# Mutating a minibinder against a DUF5615 protein

The target is a DUF5615 domain-containing protein from Chloroflexota.

Target sequence: MILLDHCVPRRYLRLLHEWGYDATLITEHIPADAPDRDVIALAIKLGAPLLTADLDFANILDYPPSDYGGIVVIRYEIQHEAEIDQTLQSALDDLYRDDLRGALVIVASGRYRVRR

Starting binder sequence: QPPVDVDEAEFREWLRENGLPGFFEDAVHVYGPGVPPDPAWVAYSDEYIILAKRFLRDQARRAQ

A model of the two together, with the target as the first chain:
Amino acid sequence: MILLDHCVPRRYLRLLHEWGYDATLITEHIPADAPDRDVIALAIKLGAPLLTADLDFANILDYPPSDYGGIVVIRYEIQHEAEIDQTLQSALDDLYRDDLRGALVIVASGRYRVRR
Amino acid sequence: QPPVDVDEAEFREWLRENGLPGFFEDAVHVYGPGVPPDPAWVAYSDEYIILAKRFLRDQARRAQ
Repeated sequence: MILLDHCVPRRYLRLLHEWGYDATLITEHIPADAPDRDVIALAIKLGAPLLTADLDFANILDYPPSDYGGIVVIRYEIQHEAEIDQTLQSALDDLYRDDLRGALVIVASGRYRVRR
Repeated sequence: QPPVDVDEAEFREWLRENGLPGFFEDAVHVYGPGVPPDPAWVAYSDEYIILAKRFLRDQARRAQ
């Protein structure tokens, strides 16, 4: 199950289900204005990979990747939306089965990066 | 366009002091169509940019 942060366009819930991933919105569990530490704490508690559009989660000093079930940050741009969607799908298809735990994944238009 | 400009030796020492001694040696894999092979572009990564800015902010505070 993938946990969607409130900063991610909600259409990604539908897309994740279409791609065969189980997903849920963070707003079903905590307030939409919750601080980042509460978002991450929920992802740990649920054992869920986090999908977010907030690059603050790339601060590995504050969010060590080894502590989490996976952190996927999309660099969302409306003018490149379709390419970003395809890149996100590719990243999840590559990583979800075996490699997402402990990873920080940054998804941009046409490429993604993985740091452990 | 320009990466954050830091003294690498000082930044590496700061990273070690803050619990990230392996930051430059940790695996960073880049995937995607049309990307040429490039074994290392850590200085353009989001995590580098974020941490380098934090380092510079800490450095400026100590100088006061």

All structures and outcomes here are computed predictions, untested by experiment.

## The binder's strand, loops and third helix

What does V28→Y + S45→E + D46→P do to the starting binder? Predicted affinity rises, and this mutant becomes the working design. In the strand, Y28 lies against target V114 and takes over the backbone hydrogen bond to it from binder H29, suggesting a shifted strand pairing. Loop residue E45 gains a salt bridge to target R113. In the third helix, P46 gives up aspartate's bridges to target R75 and R113 but rests on target L55 and R75. No single mutation can be credited.

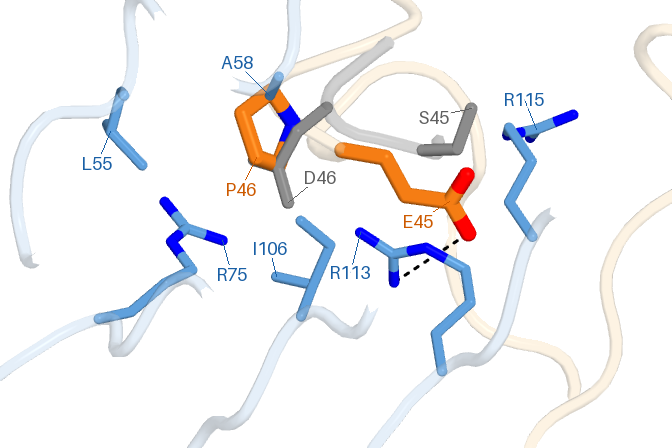
D46→P and S45→E near target L55, R75 and R113, with old side chains gray, new ones orange and target residues blue. In every panel, a dashed line is a polar contact in that particular model; a bond that most other predictions lack is treated as absent in the text.

How does the loop mutation L20→Y fare? Computed binding goes down sharply. L20 nestles against target I60 and L61, whereas the mutant cannot be placed reliably. Tyrosine may be the wrong shape for this hydrophobic patch.

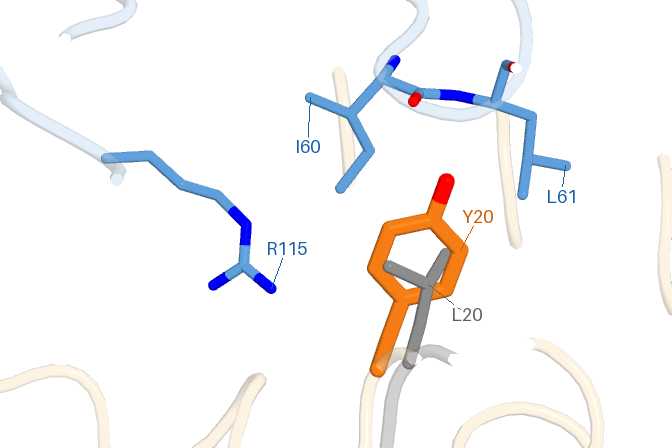
L20→Y beside target I60, L61 and R115.

What about L20→M at the same position? Predicted affinity again falls steeply, with no dependable binding mode, so L20 stays. Since methionine is also hydrophobic, target I60 and L61 may need leucine's compact, branched shape.

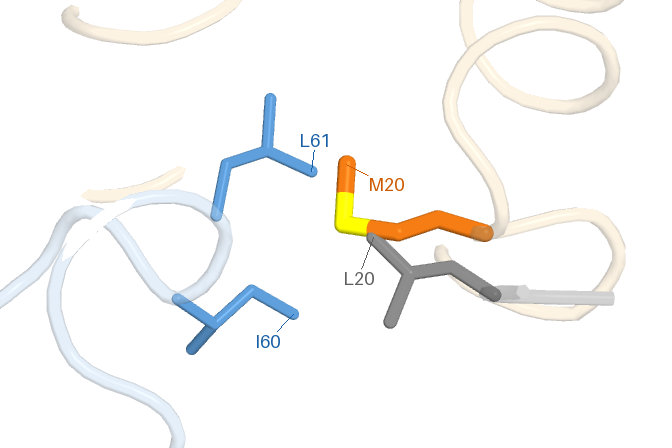
L20→M beside target I60 and L61.

What follows from reversing a loop charge with E45→K? The predicted effect is strongly negative. Glutamate pairs with target R113, and the mutant has no trustworthy pose. A lysine would probably be repelled by this arginine-rich surface.

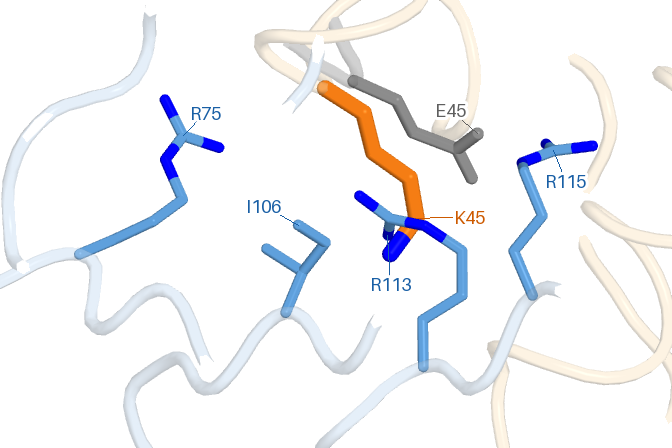
E45→K, overlaid on the earlier pose, near target R75, R113 and R115.

How does the binder respond to E45→D + R54→F? The pair is expected to reduce affinity greatly, and the bound structure is uncertain. Aspartate shortens the reach toward target R113, while phenylalanine in the third helix cannot replace R54's salt bridge with target D62. Either could be responsible.

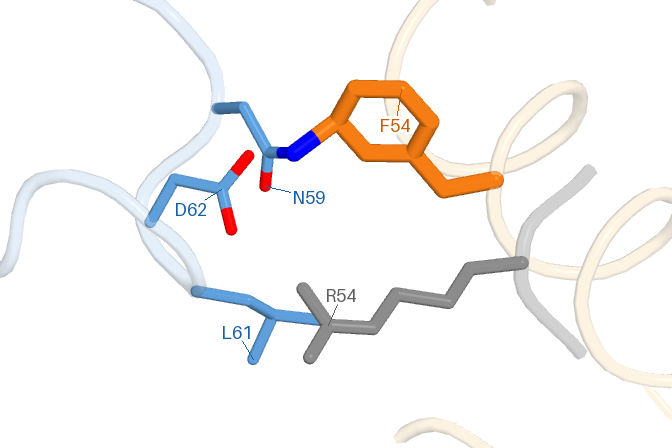
R54→F near target N59, L61 and D62.

What is the effect of F23→E + V30→M? Predicted affinity decreases sharply, and no reliable complex emerges. Loop residue F23 covers target I60 and R115, and strand residue V30 sits against target Y112 while pairing with its backbone. Placing a charge beside isoleucine or lengthening the strand's side chain could each disturb the fit.

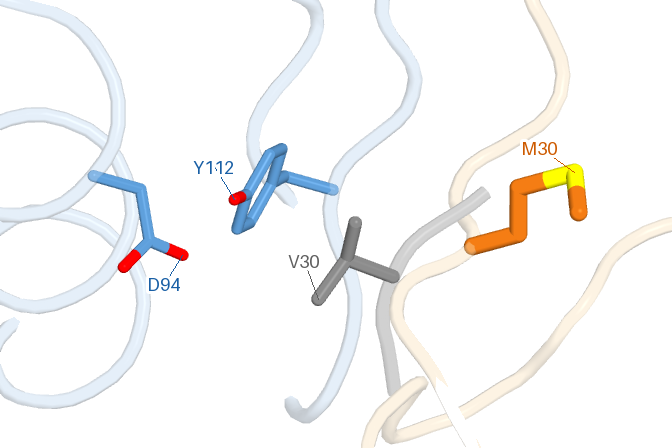
V30→M, overlaid on the earlier pose, near target D94 and Y112.

What happens with P46→K at the start of the third helix? Computed binding goes far down, so proline is kept. P46 contacts target L55 and R75, but the mutant's placement is unresolved. Lysine may bring unwelcome positive charge toward that arginine, and it also gives up proline's rigidity.

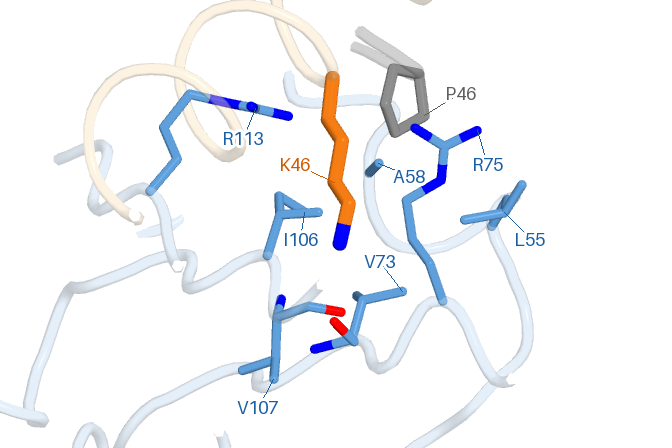
P46→K, overlaid on the earlier pose, among target L55, A58, R75 and R113.

## The loops flanking the binder's strand

What does G32→L do just beyond the strand? Predicted affinity increases, and L32 joins the working design. Leucine keeps glycine's backbone hydrogen bond to target G110 and adds packing against target Q86, T87 and G110, which probably explains the gain. Elsewhere, binder E45 switches its salt bridge from target R113 to R111, binder H29 meets target R111, and binder P46 reaches target I106.

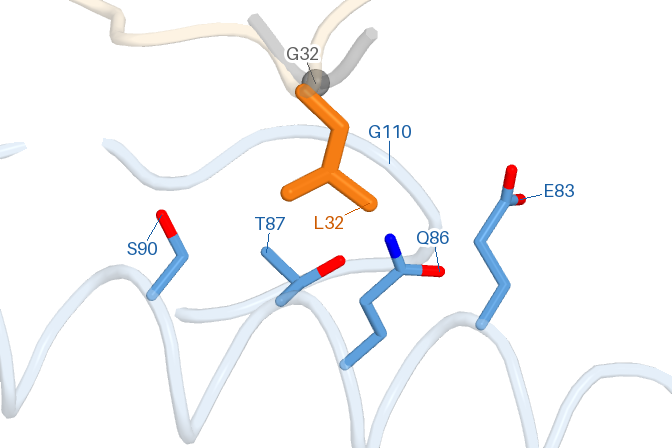
G32→L near target Q86, T87 and G110.

How do the loop mutations A27→V + E45→G fare together? They are expected to enhance affinity, and both are carried forward. V27 lies against target R113 and R115 as alanine did, with more nonpolar surface to offer their long side chains. G45 loses the bridge to target R111, but binder D38 forms one instead, and binder W41 gains contact with target A108 and R111. Glutamate at 45 thus appears dispensable here, though the two mutations' contributions cannot be separated.

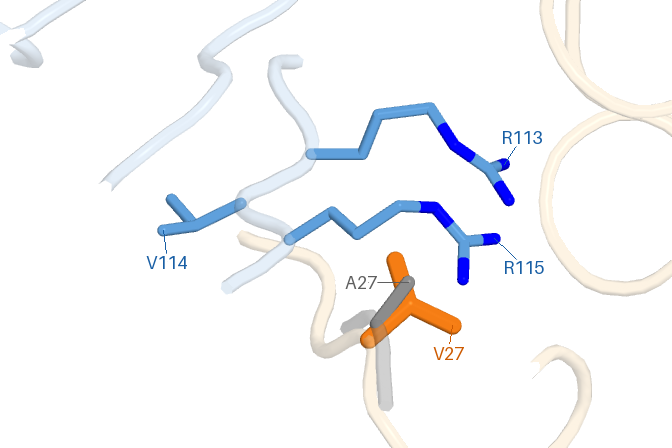
A27→V beside target R113, V114 and R115.

## The binder's strand and surrounding contacts

What comes of Y28→T in the strand? Predicted affinity falls, and Y28 stays. Threonine preserves the backbone hydrogen bond with target V114 but loses the ring's packing there, and binder H29 loses a hydrogen bond to target R113. These losses may contribute, as may setting a small polar group beside a nonpolar residue.

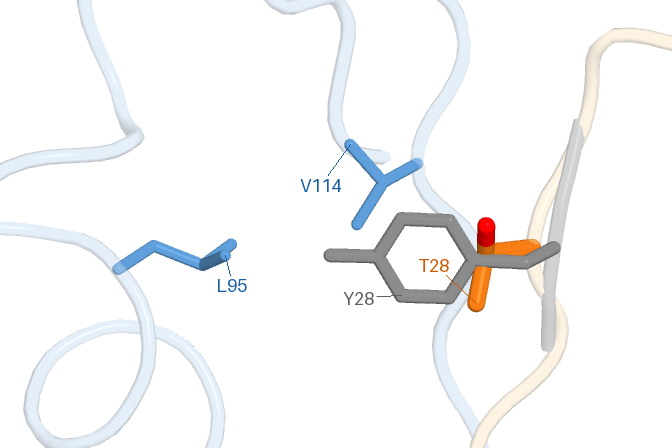
Y28→T near target L95 and V114.

Where does D26→R + L51→I lead? The predicted effect is heavily negative, leaving no credible pose. Loop residue D26 only grazes target V114, R115 and R116, but arginine there could meet charge repulsion. In the third helix, L51 fits against target I60 and L61, where isoleucine's different branching may sit poorly.

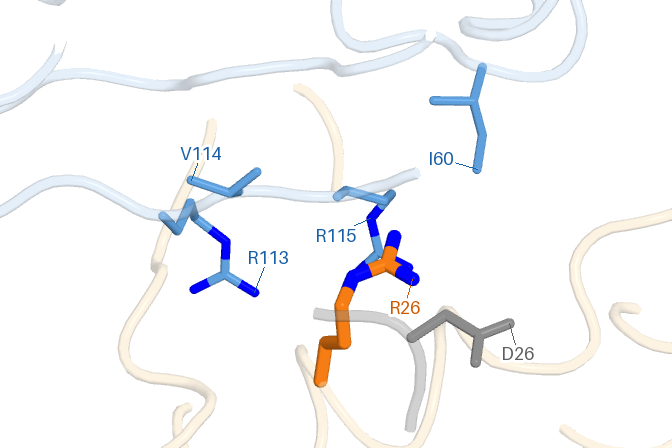
D26→R, overlaid on the earlier pose, near target R113, V114 and R115.

What does Y28→T + I49→V + R54→L produce? Computed binding is about level, and the working design is unchanged. T28 again keeps only its backbone bond to target V114, and neither residue at helix position 49 holds a steady target contact. L54 loses the salt bridge to target D62 and most contact with target L61, which binder N18 also leaves. The contacts do not explain why these losses cost so little.

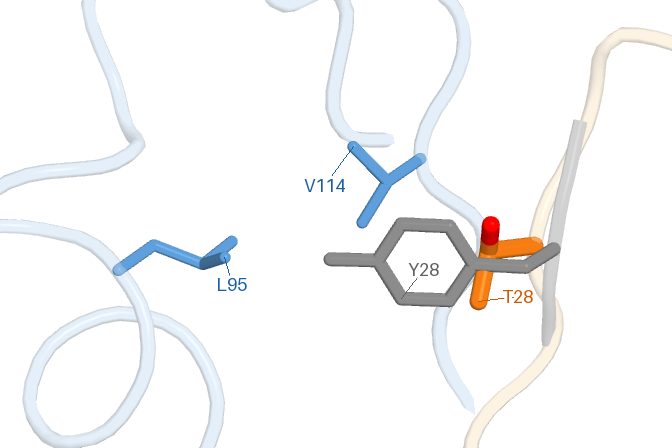
Y28→T with target L95 and V114.

## The binder's helices and neighboring positions

How does W41→F + E47→Y affect the design? Predicted affinity decreases greatly, and the mutant's position on the target is uncertain. In the second helix, W41 spans target I106, A108, R111, Y112 and R113. In the third, E47 forms salt bridges with target R113 and R115. A smaller ring would likely cover less surface, and tyrosine lacks the charge for those bridges, but neither mutation is tested alone.

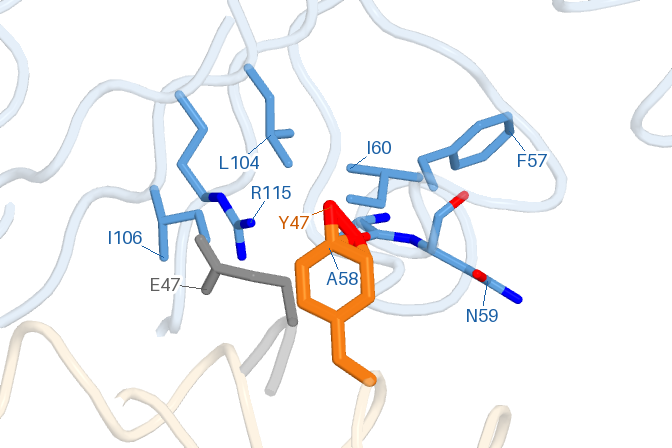
E47→Y near target A58, I60, I106 and R115.

What results from Y28→V + V42→E? Computed binding goes up, and both mutations enter the working design. V28 restores the starting residue and keeps the backbone bond to target V114 without tyrosine's packing, so the ring is not essential. In the second helix, E42 only skims target R113 and R115, though its charge may attract them from a distance. Binder N18, H29 and P46 each lose a contact, so direct contacts do not account for the gain.

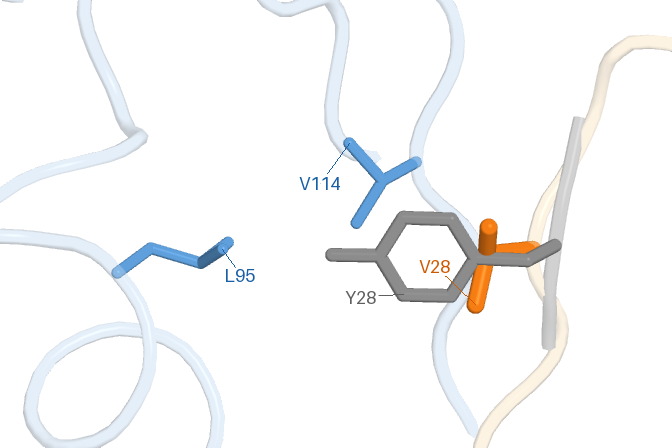
Y28→V near target L95 and V114.

How does A40→E + E42→V + G45→S compare? Predicted affinity decreases, and the mutant is set aside. Helix position 40 has no steady target contact either way, V42 loses glutamate's light contact with target R113 and R115, and S45 merely brushes them. Removing negative charge near these arginines is a plausible but unproven cause.

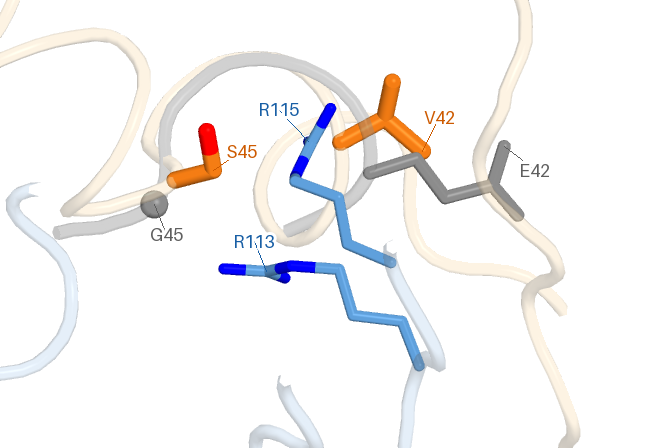
G45→S and E42→V near target R113 and R115.

What does D26→A + L32→Y do on either side of the strand? It is expected to reduce affinity severely, with no well-defined complex. D26 makes only glancing contact with target V114 and R115, though its charge may still help. Tyrosine may be too bulky where L32 meets target Q86, T87 and G110. Neither mutation is kept.

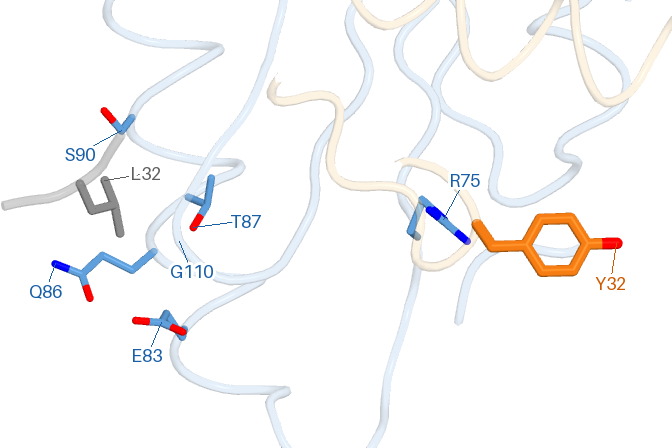
L32→Y, overlaid on the earlier pose, near target Q86, T87 and G110.

## The whole interface

The best design is the working design reached with Y28→V + V42→E. It differs from the start by A27→V + G32→L + V42→E + S45→G + D46→P, has far higher predicted affinity, and forms a confidently modelled interface.

Final binder sequence: QPPVDVDEAEFREWLRENGLPGFFEDVVHVYLPGVPPDPAWEAYGPEYIILAKRFLRDQARRAQ

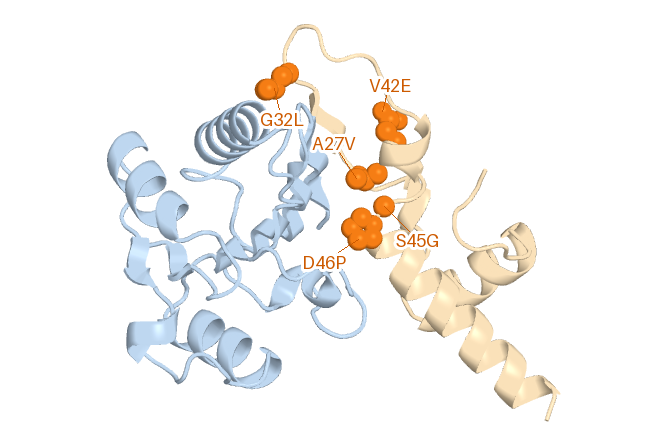
The final complex, with the target pale blue, the binder pale orange and side chains that differ from the start as orange spheres.

The predictions favor a binder strand whose backbone pairs with target V114 and Y112 through V28 and V30, followed by leucine at 32 against target Q86, T87 and G110. They also favor hydrophobic cover for target I60 and L61, supplied by binder W14, L20, F23 and L51, with R54 bridging to target D62 alongside. A broad ring at binder position 41 and proline at 46 complete the main packing, although W41 is never mutated alone.

Around target R111, R113 and R115, the favored binder combines acidic side chains (D38, E47 and perhaps E42) with nonpolar contact from V27. The predictions argue against lysine at binder positions 45 and 46, tyrosine or methionine at 20 and, less strongly, threonine at 28. Replacing F23, V30, L32, W41, E47 or L51 also looks risky, though that evidence comes only from combined mutations.